# Designing an antibody Fv against LafX

The target is LafX from Aeromonadaceae: MEKRNPVSPPAENPVPPAPSAACGRAELGPIFARLLMLQQSTAQACEAGQWGWLSELDKQLKKALEELAPYRHQLNARQRDLLQRFAEQYRAQWSRVRLQAEALDSQLDQLRQQHQGTLAYDWVSQLEDEA

The starting Fv, numbered sequentially along each chain: VH: QVQLQQSGPGLVKPSGTLSLTCAVSGASSSDIYKYSWVRQSPGRGLEWIGGIFYDGDTEYSPSLKSRVTMSVDQPKNQFSLHLTSVTAADTAVYYCARSEGTFEYWGQGTLVTVSS VL: DIQLTQSPSSLSVSVGDRVTITCRASQAIITNLAWYQQKPGKAPKLLLYAASTLQSGVPSRFSGSGSGTDFTLTISSLQPEDFATYYCQHDYDLYFFGGGTKVEIK

Here is the predicted structure of the unmutated complex.
């Protein structure tokens, strides 16, 4: 029993592409663009004291990471590095929010309930452990 | 700059469905904003109806949730409101608005009258 | 639901007057409060957000203060273009508006 070789694509000049984050799942770029926008908007909202907007951004961050999670084993090294940097920046920003909120007692319970985005980033650290 | 342009009929029969559309200039597939509908009547003042994100995720006012649906036409950057089983109490000026917790950008408003 | 109660519901004032409008929340909302100006036939216009942060392009005679449950909008010296209805709105839990304060010429 012999396997037939799959039909090769035409032998064209183009250099075979290096594996990329979007290979096979070509729409990962929009998710990463959204993560960048969420990171930038979170930094701005923290500076402006927009607590309601921060709550909404945290929910959207969780949703974006959940959309990415099925592809966690298909991420390239650059994409993993980007996620690690986003997670570090996000934790730093959220630490500042928590300190500000401790002066506003009623908001402390809200921050505890709205810490979902940080918990979702924890699986990014697990990706690097699996490598 | 962001601009919101509303369209839809200004007269609806009782028990019918109110349908409005908001066309957004400048939104993209990375858009993180909520596009809301807010109505205004003499008896109720300003009332948030609900909102929708570009990805189709929705949030509705608890008082209207059973009668409201919203949708997005992503290629056209258009957000629609449907309110069913209308009565005279639903007569109002309807606005679409983009929110970041507050409503910075508003459409021009559409007076919708519920009348026989 | 967290209700917002504005007072007064209306006031008659003169150009140059200092105008103060209050908004009270039924529960603490931190600083999750915005103020809007609305003129007849127009959509509301955002004036302030986060209780006290002035929206870009809004004159400095407008100011806001407060946290928790009690909030104030102040117009330091009323101008002819400031005759309008003013609304507060919170985004602490969903979105709710105050009943409005009509500022009209004496």

All structures and binding effects here are computed rather than measured, so they may be mistaken.

## Design 1

Q: VH I32 packs against target M37 and L38, and its backbone hydrogen-bonds to target Q60. VL N32 touches target W51, and VL Y92 contacts target Q110. What do VH I32F, VL N32G and VL Y92F do?

A: They are expected to hurt. No reliable complex emerges, so contacts cannot explain the loss, though phenylalanine may be too bulky beside M37 and L38.

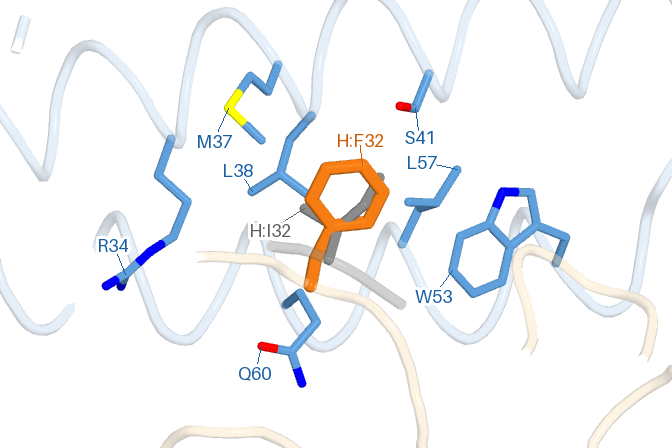
VH I32F near target M37, L38 and Q60, with the old side chain gray, the new one orange and target residues blue. These views use one predicted model apiece and draw its polar contacts as dashes; the text goes by what most predictions agree on, which may be fewer bonds.

## Design 2

Q: VH K34 and D57 form salt bridges with target E56 and K63, while VH F53 rests on target Q60. What follows from VH I32M, K34S, F53H and D57Y?

A: This set is also expected to hurt, and its placement is uncertain. Removing two charges that complement the target is a plausible cause.

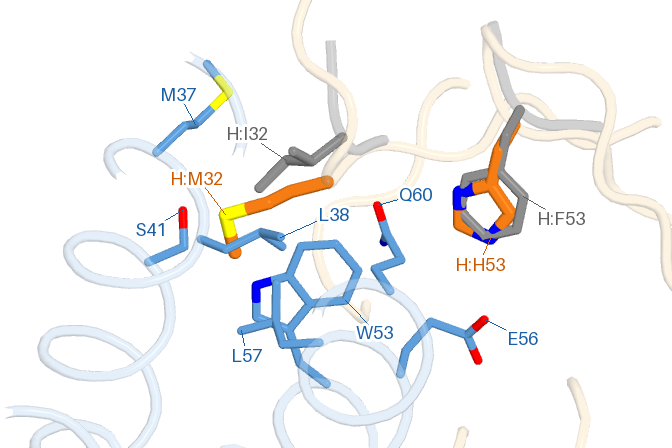
VH I32M and F53H, overlaid on the earlier pose, near target M37, L38 and Q60.

## Design 3

Q: VL Y49, a framework residue, lies against target Q50. How does VL Y49Q fare alongside VH I32R and VL Y92L?

A: The trio is expected to hurt binding and yields no dependable pose. Arginine may be a poor match for the nonpolar target residues M37 and L38.

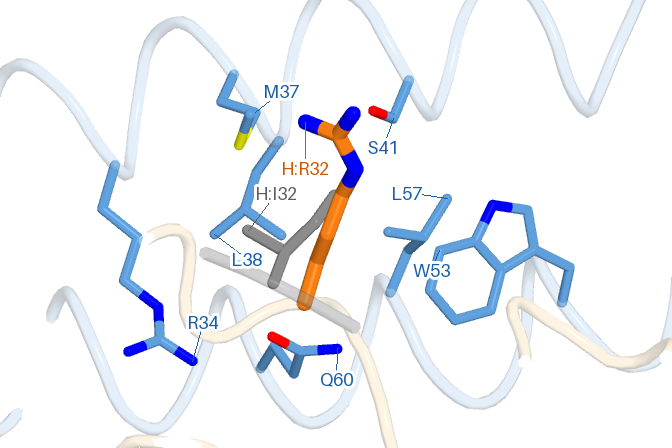
VH I32R, overlaid on the earlier pose, near target R34, M37 and L38.

## Design 4

Q: In CDR-H2, VH F53 packs against target Q60, and VH D55 pairs with target K63. What about VH F53L with D55S?

A: The pair is expected to help, and this becomes the working design. VH L53 still meets Q60, while VH S55 has no lasting contact. Leucine may fit better, and VH D57 still pairs with K63, which could soften the loss of a salt bridge.

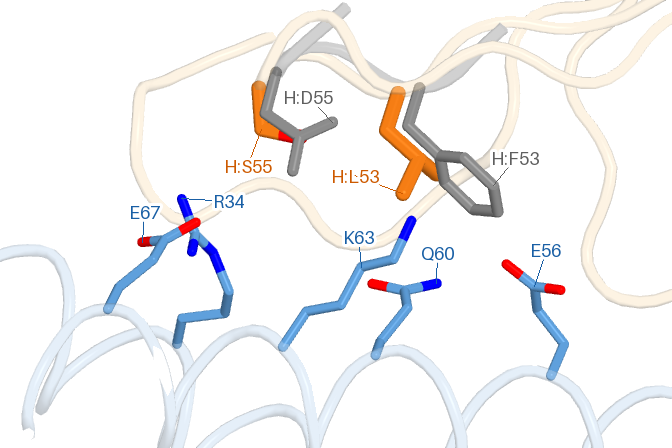
VH F53L and D55S near target Q60 and K63.

## Design 5

Q: VH I32 now touches target R34 and W53 as well as M37 and L38, and VL Y49 still meets target Q50. What happens with VH I32A and VL Y49P?

A: They are expected to hurt badly, leaving no credible pose. Alanine probably underfills the nonpolar patch, and proline may distort the framework.

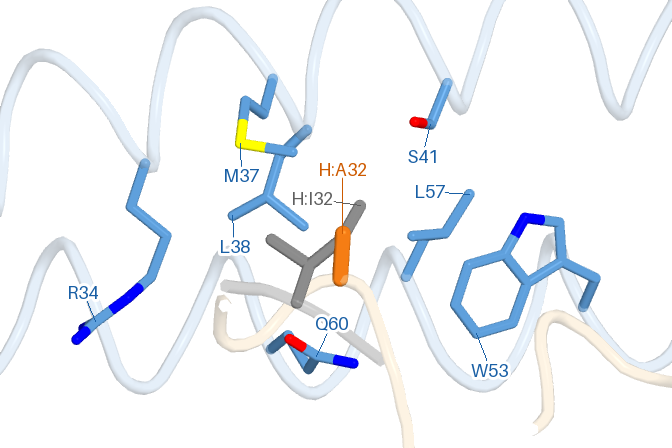
VH I32A, overlaid on the earlier pose, near target M37, L38 and W53.

## Design 6

Q: VH Y33 packs against target W53, and VH D57 pairs with target K63. VL A50 grazes target A48 and G49, and VL D91 grazes target G52 and W53. How do VH Y33D, VH D57G, VL A50V and VL D91S compare?

A: Together they are expected to hurt greatly. The complex is unresolved, perhaps because aromatic packing and the remaining salt bridge to K63 are removed at once.

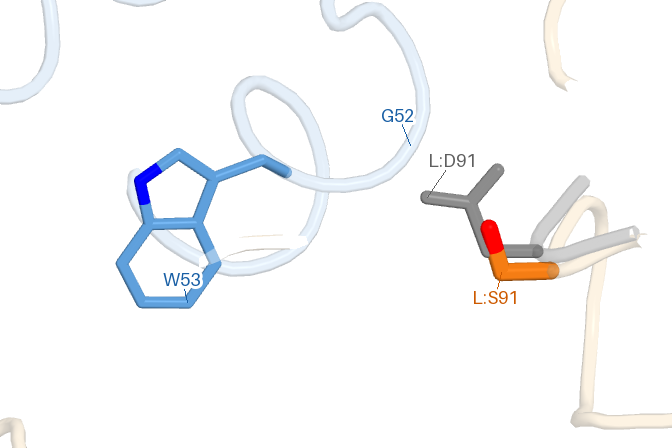
VL D91S, overlaid on the earlier pose, near target G52 and W53.

## Design 7

Q: VH I32 sits on target M37 and L38, VH L53 meets target Q60, and VL T31 hydrogen-bonds to target W51. What comes of VH I32V, VH L53F and VL T31S?

A: Although conservative, they are expected to hurt sharply. With no trustworthy pose, the cause is unclear, but the result fits a preference for leucine at VH 53.

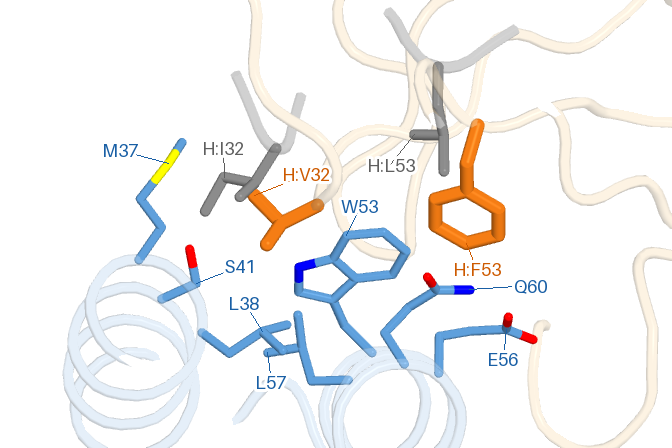
VH I32V and L53F near target M37, L38 and Q60.

## Design 8

Q: The backbone of VH S29 hydrogen-bonds to target R34, and VL D91 lies at the edge of target G52 and W53. What do VH S29D and VL D91Y do?

A: These substitutions are expected to hurt severely, and the Fv finds no clear placement. A tyrosine ring may crowd the target near G52.

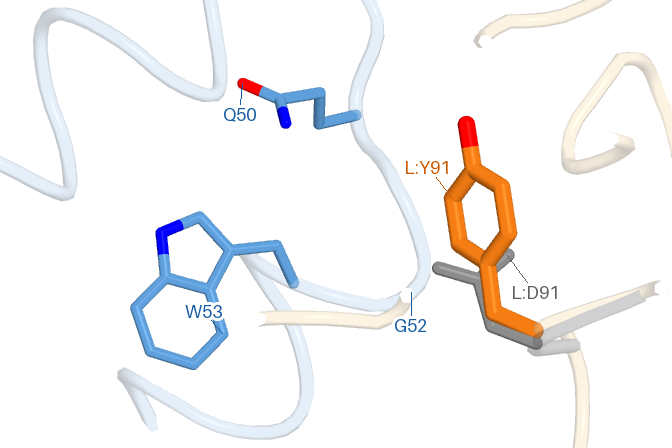
VL D91Y, overlaid on the earlier pose, near target Q50, G52 and W53.

## Design 9

Q: VL I30 packs against target W51, Q107 and L108. How does VL I30Y fare with VH S29G, VH I32N and VL Y49F, at positions touching target R34, M37 and Q50 respectively?

A: The combination is expected to hurt a great deal. No convincing pose remains; polar asparagine may suit the M37 patch poorly, or tyrosine may crowd W51.

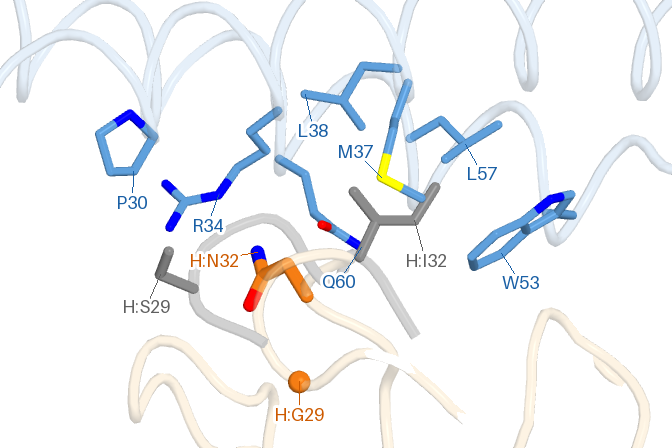
VH I32N and S29G, overlaid on the earlier pose, near target R34, M37 and L38.

## Design 10

Q: VH S29 bonds to target R34, VH I32 covers target M37 and L38, VH S55 has no stable partner, and VL Y92 brushes target Q107 and Q110. What follows from VH S29I, VH I32V, VH S55D and VL Y92F?

A: They are expected to help, and all four enter the working design. VH D55 regains its salt bridge to K63. VH V32 packs against target M37, L38 and L57 and keeps the backbone bond to Q60. VH I29 and VL F92 lack steady contacts, and VH S30 leaves target A33, but VH D31 and Y54 now hydrogen-bond to R34.

The restored charge pair and the new bonds to R34 may explain the gain. VH I32V and VL Y92F each appeared in a losing design, so a group's result need not apply to each member.

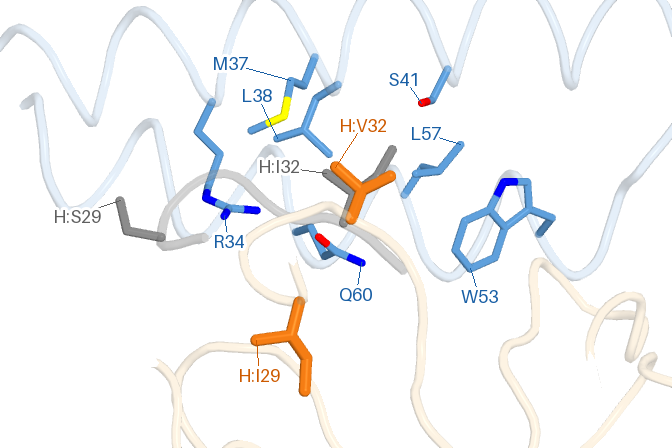
VH I32V and S29I near target R34, M37, L38 and L57.

## Design 11

Q: VH S99 only skims target W53, VL I30 now skims target W51, and VL N32 skims target W51 and G52. What about VH S99T, VL I30G and VL N32D?

A: This set is expected to help and is carried forward. VL D32 packs against W51 and hydrogen-bonds to the backbone of W51 and G52, and to target Q107. The backbone of VL G30 bonds to target S106, while VH T99 remains peripheral.

Elsewhere, VH E100 gains a backbone bond to target Q50, VL D91 bonds to the backbone of W53, and VL F92 reaches S106, though VH Y33 loses its packing on W53. Glycine may let the loop approach closely enough for aspartate to accept bonds from the target's backbone NH groups.

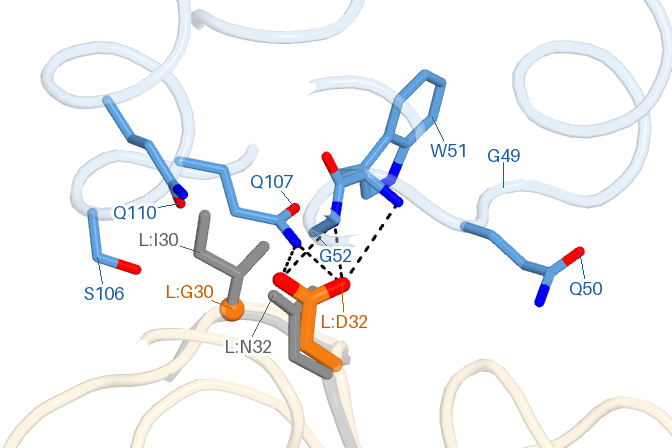
VL N32D and I30G near target W51, G52, S106 and Q107.

## Design 12

Q: VH D31 bonds to target R34, VH T99 skims target W53, VL D32 holds target W51, G52 and Q107, and VL Y49 meets target Q50. What do VH D31N, VH T99R, VL D32S and VL Y49L do?

A: On balance they are expected to hurt. VH N31 keeps its backbone bond and reaches target M37, VH R99 packs against W53, and VL L49 retains Q50. However, VL S32 only brushes W51, VL F92 trades target S106 for G52, and the bonds from VH E100 and VL D91 vanish. The added packing apparently cannot replace the hydrogen-bond network.

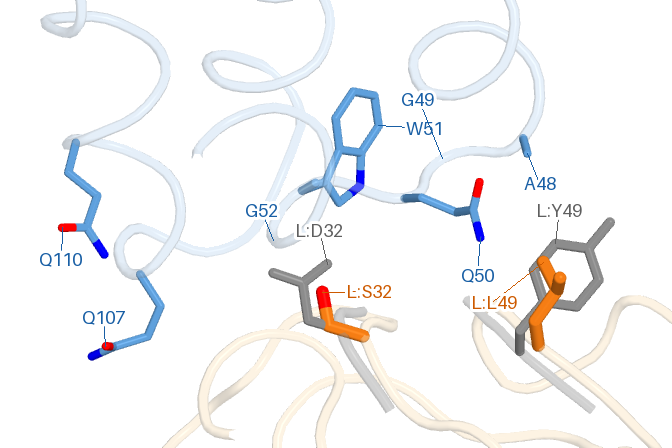
VL D32S and Y49L near target Q50, W51, G52 and Q107.

## Design 13

Q: VH Y54 bonds to and packs against target R34, VH E100 contacts target Q50 and W53, and VL Y95 grazes W53. What happens when VH Y54T, VH E100D and VL Y95L accompany VL D32S?

A: They are expected to hurt substantially. VH D100 preserves its contacts, but VH T54 hardly reaches R34, VL L95 has no steady partner, and VL Y49 leaves Q50. VL S32 bonds only to target Q107. The shorter side chains probably loosen the hold on both R34 and the W51 region.

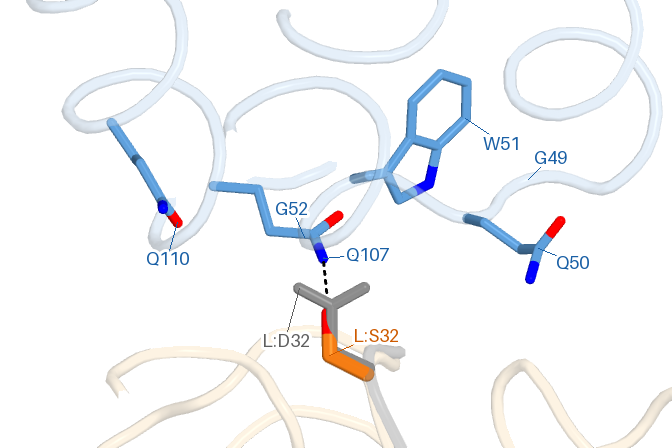
VL D32S near target W51, G52 and Q107.

## Design 14

Q: VL D91 bonds to the backbone of target W53, VH T99 and VL Y95 graze that residue, and VH T102 grazes target Q50. How do VH T99Q, VH T102G, VL D91R and VL Y95K fare?

A: They are expected to hurt heavily, with no reliable complex. One likely factor is that the arginine side chain cannot accept a hydrogen bond as aspartate does.

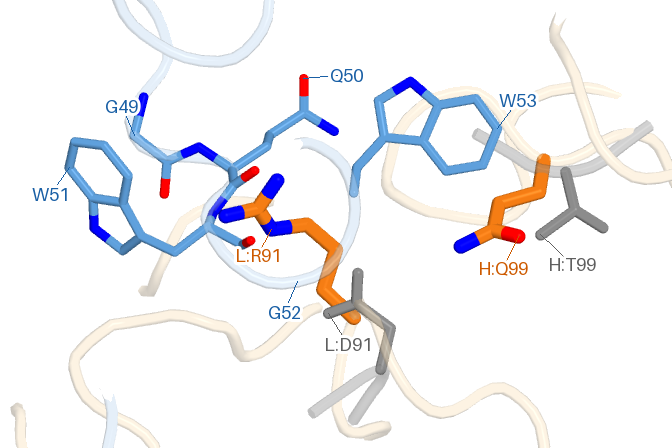
VL D91R and VH T99Q, overlaid on the earlier pose, near target Q50, G52 and W53.

## Design 15

Q: VH V32 sits against target M37, L38 and L57. VL F92 now packs against target S106, Q107 and Q110, with a backbone bond to Q110. What comes of VH V32D and VL F92Y?

A: The pair is expected to hurt considerably. The Fv shifts to a different pose, where VH D32 forms a salt bridge with target R72 and touches H73, and VL Y92 brushes target R25 and N76. The cost of burying a charge in the original nonpolar patch may drive the move.

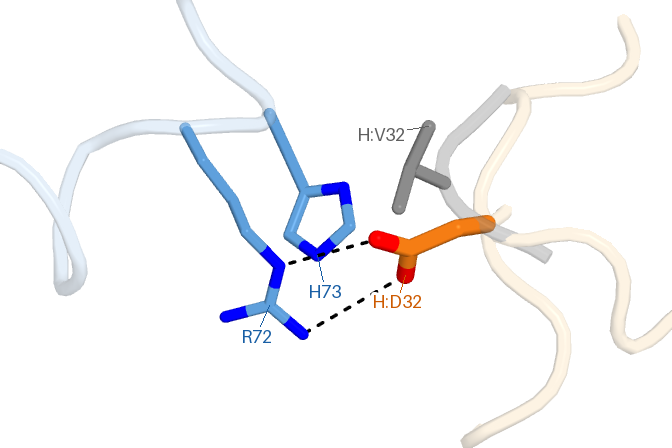
VH V32D near target R72 and H73, with the old binder overlaid on the new pose.

## Design 16

Q: VH V32, VH D57, VL D91 and VL F92 contact target M37, K63, W53 and Q110 respectively. What follows from VH V32L, VH D57A, VL D91Y and VL F92I?

A: These are expected to hurt markedly, and no dependable pose results. Losing two engaged aspartates may matter, though no single cause can be separated out.

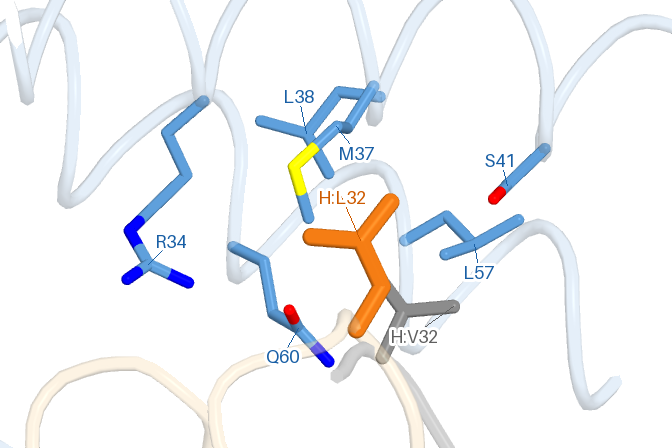
VH V32L near target M37, L38 and L57.

## What the predictions favor

The best overall is design 11: VH: QVQLQQSGPGLVKPSGTLSLTCAVSGASISDVYKYSWVRQSPGRGLEWIGGILYDGDTEYSPSLKSRVTMSVDQPKNQFSLHLTSVTAADTAVYYCARTEGTFEYWGQGTLVTVSS VL: DIQLTQSPSSLSVSVGDRVTITCRASQAIGTDLAWYQQKPGKAPKLLLYAASTLQSGVPSRFSGSGSGTDFTLTISSLQPEDFATYYCQHDFDLYFFGGGTKVEIK

It carries VH S29I, I32V, F53L and S99T, plus VL I30G, N32D and Y92F. It is predicted to bind far better than the starting Fv, with moderate confidence in the interface.

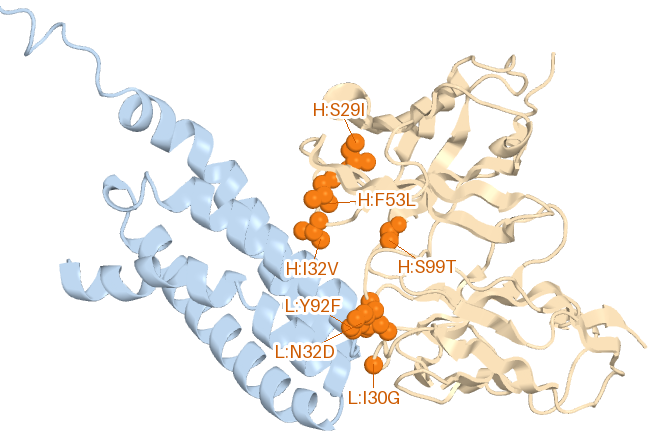
The final complex, with the target pale blue, the binder pale orange and side chains that differ from the start as orange spheres.

Because substitutions always came in groups, each preference is an inference. On VH, the predictions favor a branched nonpolar residue, valine or isoleucine, at 32 against target M37 and L38. They also favor leucine at 53 against target Q60 and tyrosine at 54 against target R34. Complementary charges complete this side: VH K34 faces target E56, and VH D55 and D57 face target K63.

On VL, they favor aspartates at 32 and 91 to bond with the target backbone from W51 to W53, glycine at 30 beside target S106, and phenylalanine at 92 against target S106, Q107 and Q110. VH E100 and VL Y49 support this region at target Q50.

The predictions argue against charged, polar, tiny or bulky residues at VH 32, serine at VL 32, and replacing VH D57 or VL D91.